User: One histidine stands out on the surface of this target, an RNA-binding S4 domain-containing protein from an Acidobacteriota bacterium. An antibody Fv is modelled against it. Here are the sequences, with residues counted straight along each chain.

Target: MRLDLYLKNTRLVKRRSSAKAAVLDGAVLVNGHPGKPGKEVRAGDLLLILEEDGAPVLIRVLREALRPVPKGKEGEFFAVEGGEK

Starting design, heavy-chain then light-chain: VH: EVQLQQFGAELVKPGASVKISCKASGYTFTSYVIDWVKQSHGKSLEWIGDILSDGTSTVYNQKFKGKATLTVDKSSSTAYMELRSLTSEDTAIYYCARRGLIDMDHWGQGTSVTVSS VL: DIVMTQSPSSLSVSAGEKVTMSCKSSQSVTIGRYGRRWLAWYQQKPGQPPKLLISGASTRYSGVPDRFTGSGSGTDFTLTISSVQAEDLAVYYCQNSATDTLTFGAGTKLELK

Structure prediction before any mutation:
């Protein structure tokens, strides 16, 4: 599925920023490379989300999010992974 | 502590292949990308490609497609690079490096590959 | 591919002097409304692997002394060492990560006289 839609439906990008705008600003890496809005996202992919004012967040994609993810169900769609500092 | 262990030297004949290992320790191997970098005799660095450490995604520098093959063994936390059809132009030091957030934050000591006639 | 051009190719200075070296990219490595800079600096001492000094053009990696300063944007970047010390003898490389192919400059060799 599209990267920008995945980010929108999972709400991994801050509410003030659209998912497409965040990707175009270089705030999202897919498997270590800058993402594009139409980039295909698959289970197993690593997403690095670079927050404007916060710590980077590393995400493992678990499955597609074709609809907005219900609150409290995010763990079925992605896992927050810890990077060792 | 984060470590990437490489063995120091390989002497090989033209036309042969070599497989270089990079054993990772001190961190969660599958959460990182591993880069491979070539440094020819006293010269600049060339990025060969990278591999997601679960083995599911690779990206190659177009220059090295057909020359290099990147693989991982998750169970031993080891990344591999195979170089095929070796020529004197392949004589170099080959580094593996962990991609931290966006840049290569830990490097192996390098494997010196010498292709002799 | 983005070509990274470093200058000068070498410098010879006395300990305590300030040095400045240049890295220029063939395309902008600064993107987005916040000006993300996809530029890294590495230090390689003789007989050692490269070591990350600077990420994002200006952010020092953990443990890097504050005498190392990265700056610049767009296509023009600078690494400055405010007071060179003996342990700074190395080759310094800049690296682009703005595109799918990562590219390095040819390096600037710092020698102490």
């Amino acid at each position: 599925m599209r990267l920008d839609l995945y980010l929108k439906n999972t709400r991994l990008v801050k509410r003030r920023s659209s998912a497409k705008a965040a990707v175009l600003d270089g705030a999202v890496l897919v498997n270590g490379h800058p993402g594009k809005p139409g980039k295909e996202v698959r289970a197993g992919d690593l997403l690095l989300i670079l927050e404007e004012d916060g710590a980077p967040v590393l995400i493992r994609v678990l499955r597609e999010a074709l609809r907005p993810v219900p609150k409290g169900k995010e763990g079925e769609f992605f896992a927050v992974e810890g990077g060792e500092k | 502590e984060v470590q990437l262990q490489q063995f120091g030297a390989e002497l090989v004949k033209p036309g042969a292949s070599v497989k270089i290992s990079c054993k990772a320790s001190g961190y969660t191997f599958t959460s990182y990308v591993i880069d491979w970098v070539k440094q020819s005799h006293g010269k600049s660095l060339e990025w060969i490609g990278d591999i997601l450490s679960d083995g599911t995604s690779t990206v190659y520098n177009q220059k090295f497609k057909g020359k290099a093959t990147l693989t991982v063994d998750k169970s031993s936390s080891t990344a591999y690079m195979e170089l095929r059809s070796l020529t004197s132009e392949d004589t170099a030091i080959y580094y593996c490096a962990r991609r931290g957030l966006i840049d290569m934050d830990h490097w192996g000591q390098g494997t010196s590959v010498t292709v002799s006639s | 591919d983005i070509v990274m051009t470093q200058s000068p190719s070498s410098l010879s200075v006395s300990a305590g002097e300030k040095v400045t070296m240049s890295c220029k990219s063939s395309q902008s490595v600064t993107i987005g409304r916040y000006g993300r800079r996809w530029l890294a600096w590495y230090q390689q001492k003789p007989g050692q692997p490269p070591k990350l000094l600077i990420s994002g053009a200006s952010t020092r990696y953990s443990g890097v002394p504050d005498r190392f300063t990265g700056s610049g944007s767009g296509t023009d970047f600078t690494l400055t060492i405010s007071s060179v010390q003996a342990e700074d003898l190395a080759v310094y490389y800049c690296q682009n990560s703005a595109t799918d192919t990562l590219t390095f400059g040819a390096g600037t060799k710092l020698e102490l006289k």

What surrounds that histidine?

Advisor: It is target His33. In the starting model, heavy-chain Trp47 and Val59 pack against it, heavy-chain Asp50 hydrogen-bonds to it, and the backbone of light-chain Asp100 does too. Nearby lies a greasy patch (target Leu29, Pro34, Leu46, Leu48 and Pro56), with charged residues around it: Asp25, Glu52 and Arg60. The structures are models, and every verdict on binding, whichever way it falls, is a computed estimate rather than a measurement.

User: The first trial pairs heavy-chain Val59Ile, in CDR-H2, with light-chain Tyr34Gly, in CDR-L1. Relative to the starting design, is the double variant predicted to bind tighter or looser?

Advisor: Neither; predicted affinity matches the reference, so the starting design remains the working design. Ile59 packs on target His33 just as Val59 did. Tyr34 lay against target Glu52, while Gly34, with no side chain, only grazes target Asp25. The tyrosine's contact may have been worth little, though the two edits were not tested apart.

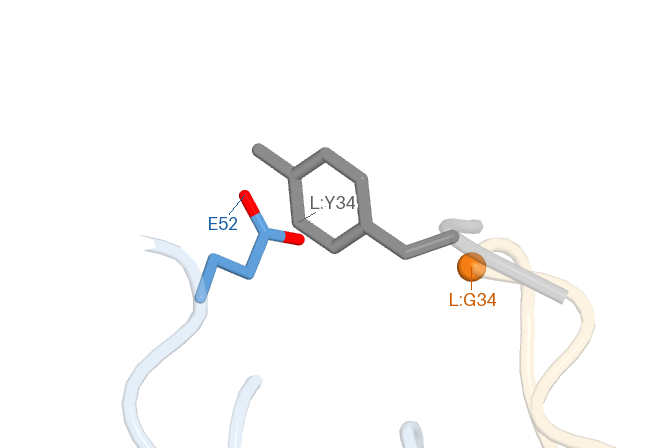
Light-chain Tyr34Gly beside target Glu52, with the old side chain in gray, the new residue in orange and the target in blue. In every panel, a dashed line is a polar contact in that particular model; only those that persist from model to model count as bonds in the text.

User: Next, light-chain Tyr34Lys with light-chain Thr99Asn, the latter in CDR-L3. True or false: this pair is predicted to make a weaker binder?

Advisor: False; it is predicted to become a stronger one, and both edits carry forward. Lys34 packs on target Asp25 and Glu52 and forms a salt bridge with Glu52, where Tyr34 only packed on Glu52. Asn99 skims target His33, much as Thr99 did, and the backbone hydrogen bond from light-chain Asp100 to His33 disappears. A positive side chain facing acids is a plausible help, but this trial cannot say which edit deserves the credit.

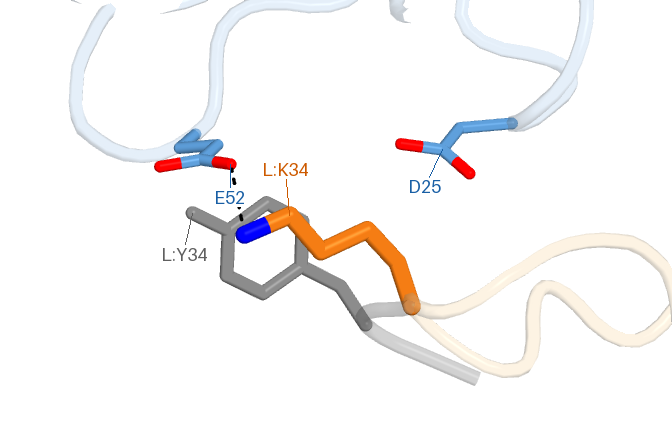
Light-chain Tyr34Lys beside target Asp25 and Glu52.

User: The third trial joins heavy-chain Val59Ala to heavy-chain Arg99Tyr, in CDR-H3. If I were deciding whether to order it, would it be predicted to bind better or worse than the working design?

Advisor: Worse, by a large predicted margin, so the working design stands. Val59 packed on target His33, and the side chain of Arg99 hydrogen-bonded to the backbone of target Gly32. With both changed, the model no longer settles on a reliable placement, so there are no new contacts to interpret. Either lost contact could matter, and the pair doesn't separate them.

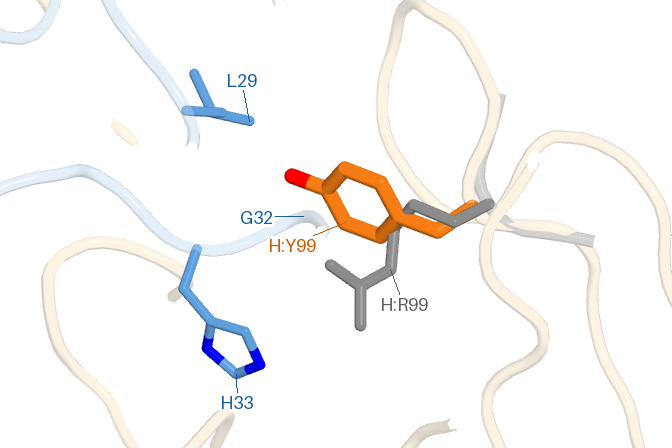
Heavy-chain Arg99Tyr beside target Leu29, Gly32 and His33.

User: Now a single edit in CDR-L3, light-chain Leu102Phe. Is it predicted to be a tighter or a looser binder than the working design?

Advisor: Neither; the prediction is level, and Leu102 stays. Leu102 just grazes target His33, whereas Phe102 packs on it. The larger aromatic ring makes more contact, but that contact brings no predicted gain.

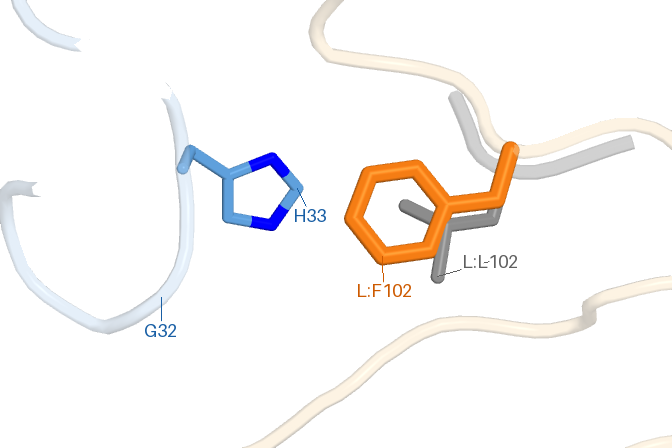
Light-chain Leu102Phe beside target Gly32 and His33.

User: Same loop, light-chain Ser97Arg. True or false: it is predicted to weaken binding?

Advisor: False; predicted binding hardly shifts, and Ser97 is kept. Ser97 lightly touches target Pro34. Arg97 reaches the backbone of target Gly32 with a side-chain hydrogen bond, and heavy-chain Arg99 now packs on that glycine as well. Perhaps the new bond is offset by a cost the contacts don't show.

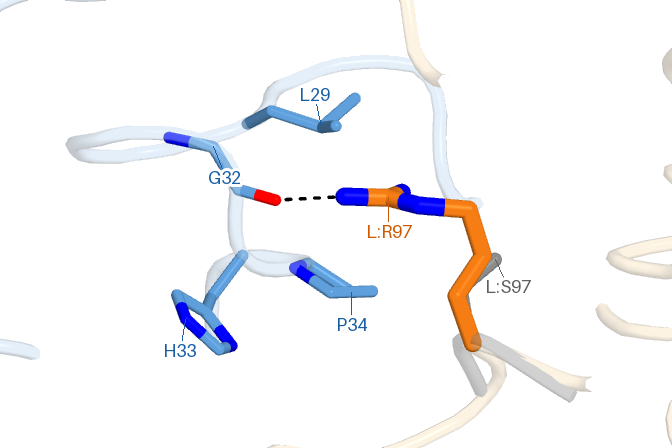
Light-chain Ser97Arg beside target Leu29, Gly32, His33 and Pro34.

User: The sixth trial is heavy-chain Asp54Asn, in CDR-H2. Asp54 holds a salt bridge with target Arg60. Would the variant be predicted to bind better or worse?

Advisor: Better; predicted binding improves, and Asn54 joins the working design. The salt bridge goes, and Asn54's side chain instead hydrogen-bonds to the backbone of target Gly44. Heavy-chain Ile102 also loses its packing on target Leu29. A neutral amide may simply suit this spot better than an acid, but a contact count alone would not have foretold the gain.

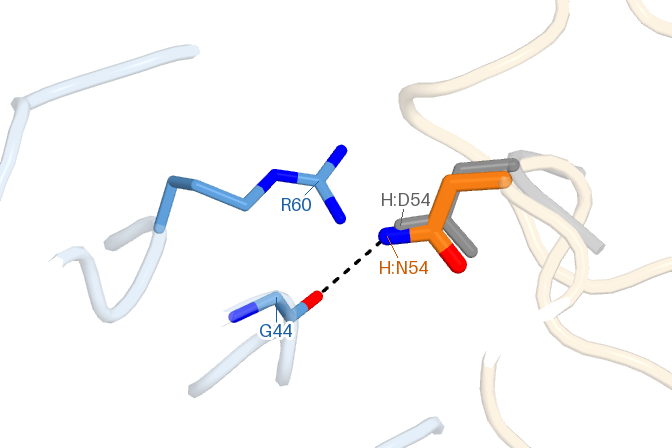
Heavy-chain Asp54Asn beside target Gly44 and Arg60.

User: Two positions back in CDR-H2 is heavy-chain Leu52Asp. Tighter or looser than the working design, by prediction?

Advisor: Looser, so Leu52 stays. Leu52 packs on target Leu46, one greasy side chain against another. Asp52 merely brushes target Asn31 and Gly44. Across the interface, light-chain Arg36 loses its packing on target Ala27 and its side-chain hydrogen bonds to the backbones of target Asp25 and Leu50. The likely reason is that a charged acid is a poor partner for a leucine.

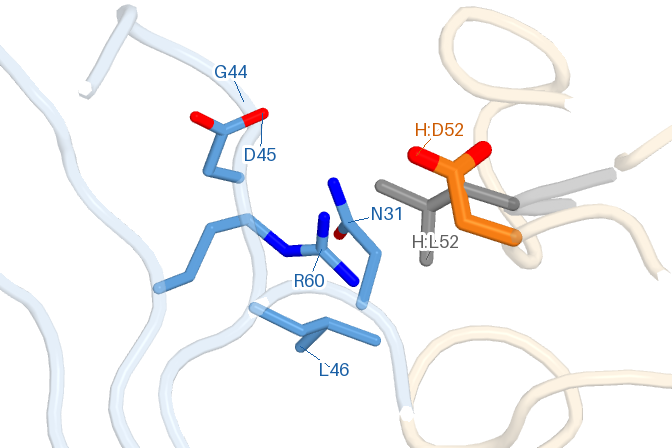
Heavy-chain Leu52Asp beside target Asn31, Gly44, Asp45, Leu46 and Arg60.

User: Then light-chain Trp38Phe, in CDR-L1. True or false: it is predicted to be a weaker binder?

Advisor: False; it is predicted to be stronger, and Phe38 is carried forward. Both rings pack on target Gly26, Leu29 and Pro34. With Phe38 in place, light-chain Ile31 also packs on Gly26 and Pro34, though light-chain Arg36 gives up a side-chain hydrogen bond to the backbone of target Leu50. The smaller ring may leave room for Ile31 to settle in.

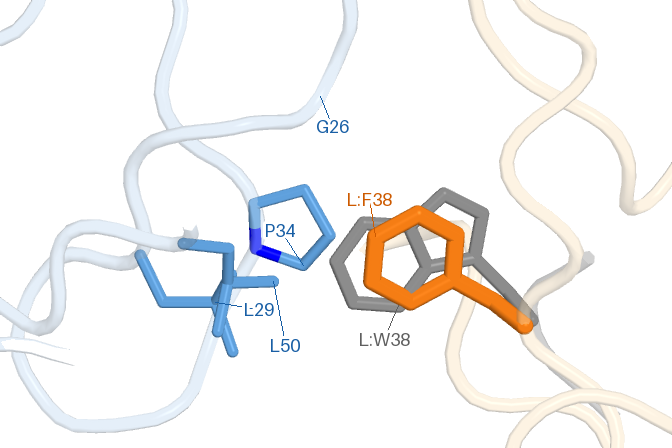
Light-chain Trp38Phe beside target Gly26, Leu29, Pro34 and Leu50.

User: Back to a position already changed, with light-chain Lys34Arg. Lys34 sits near target Arg16, which has the same charge. Is the arginine variant predicted to be better or worse?

Advisor: About the same, so Lys34 stays. Arg34 keeps both the packing and the salt bridge with target Glu52. Elsewhere, heavy-chain Tyr27 and Tyr32 now pack on target Glu84, and Tyr32's side chain hydrogen-bonds to that residue's backbone, with no predicted benefit. The tie is plausible because both side chains are long and positively charged.

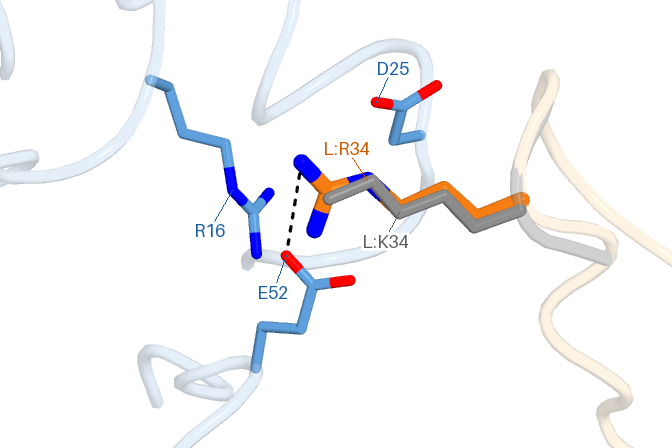
Light-chain Lys34Arg beside target Arg16, Asp25 and Glu52.

User: The tenth trial puts tyrosine back there, light-chain Lys34Tyr, along with heavy-chain Thr58Ile in CDR-H2. Tighter or looser, by prediction?

Advisor: Neither; the two are predicted to be level, and the working design is unchanged. Residue 58 of the heavy-chain has no steady target contact before or after. Tyr34 packs on target Asp25 and Glu52 but gives up the salt bridge. So the lysine's charge may matter less than the second trial suggested, although Thr58Ile could be masking a small loss.

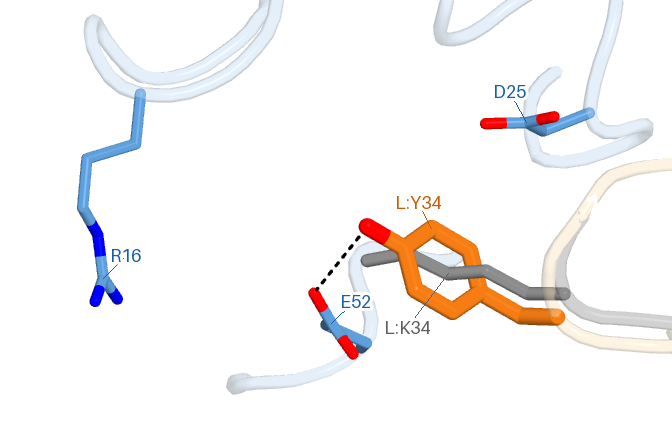
Light-chain Lys34Tyr beside target Arg16, Asp25 and Glu52.

User: In CDR-L3 again, light-chain Ala98Phe. True or false: it is predicted to weaken the binder?

Advisor: True; it is predicted to be weaker, and Ala98 stays. Both residues no more than graze target Pro34, so the big ring gains nothing there. Light-chain Ile31 newly packs on target Asp25, while light-chain Arg36 loses its side-chain hydrogen bond to the backbone of target Gly26. The added bulk may be awkward here, but the contacts don't settle it.

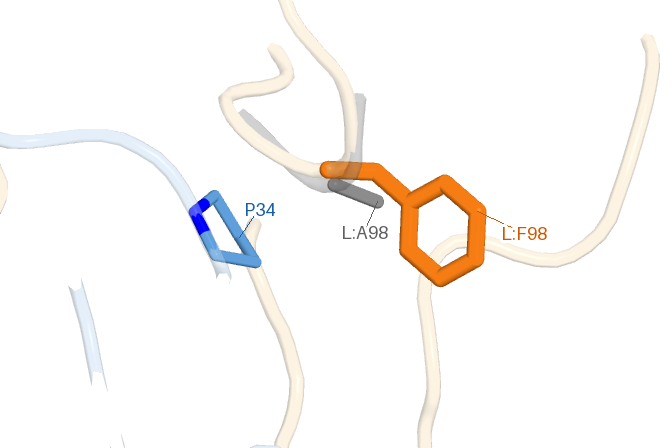
Light-chain Ala98Phe beside target Pro34.

User: Heavy-chain Arg99Ala now tests that CDR-H3 arginine alone. Is it predicted to bind better or worse than the working design?

Advisor: Worse, so Arg99 stays. Its side chain hydrogen-bonds to the backbone of target Gly32 and packs on that residue; Ala99 has no steady target contact. Heavy-chain Asp50 gains packing on target His33, evidently not enough to compensate. Alanine is probably too short and too plain to replace what arginine does here.

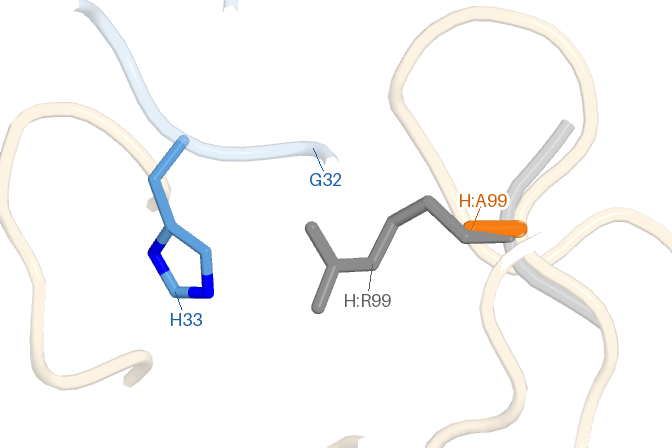
Heavy-chain Arg99Ala beside target Gly32 and His33.

User: The next trial combines heavy-chain Asp50Gly, in CDR-H2, with light-chain Arg33Lys, in CDR-L1. Tighter or looser?

Advisor: Looser, by prediction, and neither edit is kept. Asp50 hydrogen-bonds to target His33, and Gly50 has no side chain to do so. Lys33 retains the backbone hydrogen bond to target Asp25 that Arg33 made. Light-chain Asn99 gains a backbone hydrogen bond to His33, but heavy-chain Val33 stops packing on target Asn31, and light-chain Arg36 loses its bond to the Gly26 backbone. Asp50Gly looks the likelier culprit, though the pair leaves that unproven.

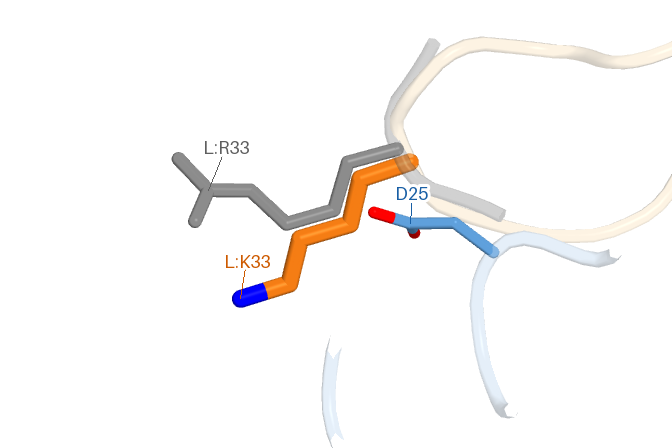
Light-chain Arg33Lys beside target Asp25.

User: Heavy-chain Leu101Thr, in CDR-H3, swaps a greasy side chain for a smaller, more polar one. True or false: it is predicted to be a weaker binder?

Advisor: False; its predicted binding barely moves, and Leu101 remains. Thr101 still packs on target Leu48 and Pro56, as Leu101 does. Threonine's methyl group may supply enough greasy surface for this spot.

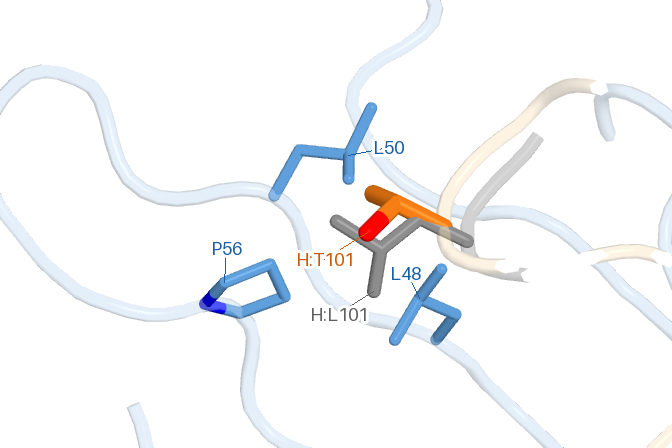
Heavy-chain Leu101Thr beside target Leu48, Leu50 and Pro56.

User: And light-chain Arg33Tyr, by itself. Is it predicted to bind better or worse?

Advisor: About the same, so Arg33 stays. The hydrogen bond to target Asp25 comes from this residue's backbone and survives the swap, which probably explains the tolerance. Light-chain Arg36 again loses its bond to the Gly26 backbone, this time without a predicted penalty.

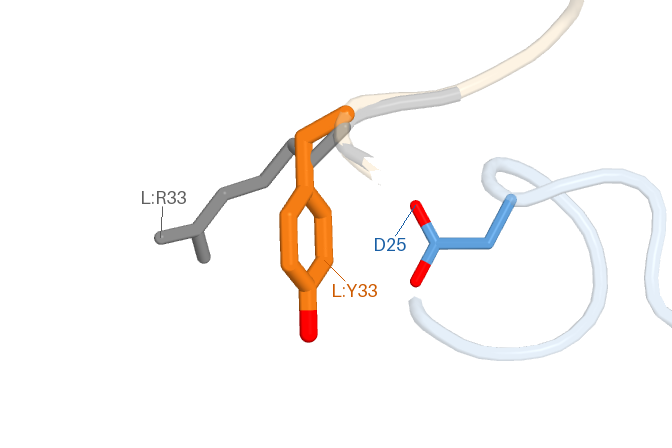
Light-chain Arg33Tyr beside target Asp25.

User: Which design comes out on top, then?

Advisor: The one carrying light-chain Tyr34Lys, Thr99Asn and Trp38Phe plus heavy-chain Asp54Asn. It is predicted to bind far better than the starting design, and its modelled interface is confident. Whether it binds in reality is unknown.

Final design, heavy-chain then light-chain: VH: EVQLQQFGAELVKPGASVKISCKASGYTFTSYVIDWVKQSHGKSLEWIGDILSNGTSTVYNQKFKGKATLTVDKSSSTAYMELRSLTSEDTAIYYCARRGLIDMDHWGQGTSVTVSS VL: DIVMTQSPSSLSVSAGEKVTMSCKSSQSVTIGRKGRRFLAWYQQKPGQPPKLLISGASTRYSGVPDRFTGSGSGTDFTLTISSVQAEDLAVYYCQNSANDTLTFGAGTKLELK

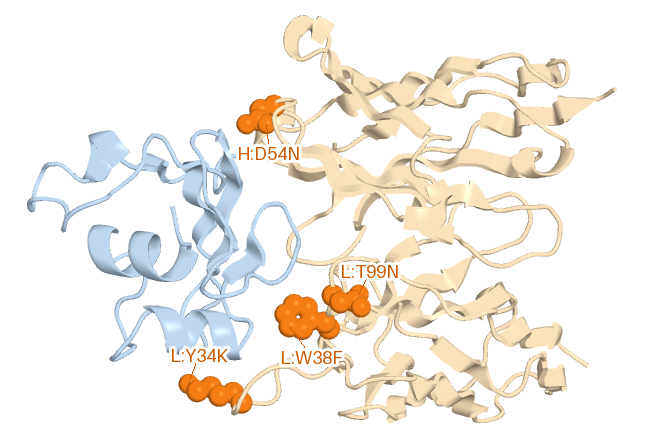
The whole final complex, with the target in pale blue, the binder in pale orange and the side chains that differ from the start as orange spheres.

User: What does this target want from a binder?

Advisor: The predictions favor a few well-matched contacts over simply more of them. On the heavy-chain, they favor arginine at 99, reaching the Gly32 backbone; a greasy residue at 52, against Leu46, and not an acid; and asparagine rather than aspartate at 54, near Gly44. Asp50, bonded to His33, looks worth keeping, though its removal was tested only alongside another edit. At 59, isoleucine looks acceptable and alanine risky, again only from paired edits.

On the light-chain, they favor phenylalanine over tryptophan at 38, against Gly26, Leu29 and Pro34, and a small residue at 98, where phenylalanine is predicted to hurt. Position 34 remains open: lysine arrived with Asn99 in an improved pair, yet arginine ties with it, and so does tyrosine when paired with Thr58Ile.

Other places look forgiving. Light-chain 33 works mainly through its backbone, heavy-chain 101 accepts leucine or threonine, and extra contacts from light-chain 97 or 102 bring no predicted gain. The things to avoid are an acid facing the greasy patch, loss of the Arg99 side chain, and bulk added where it finds no new partner.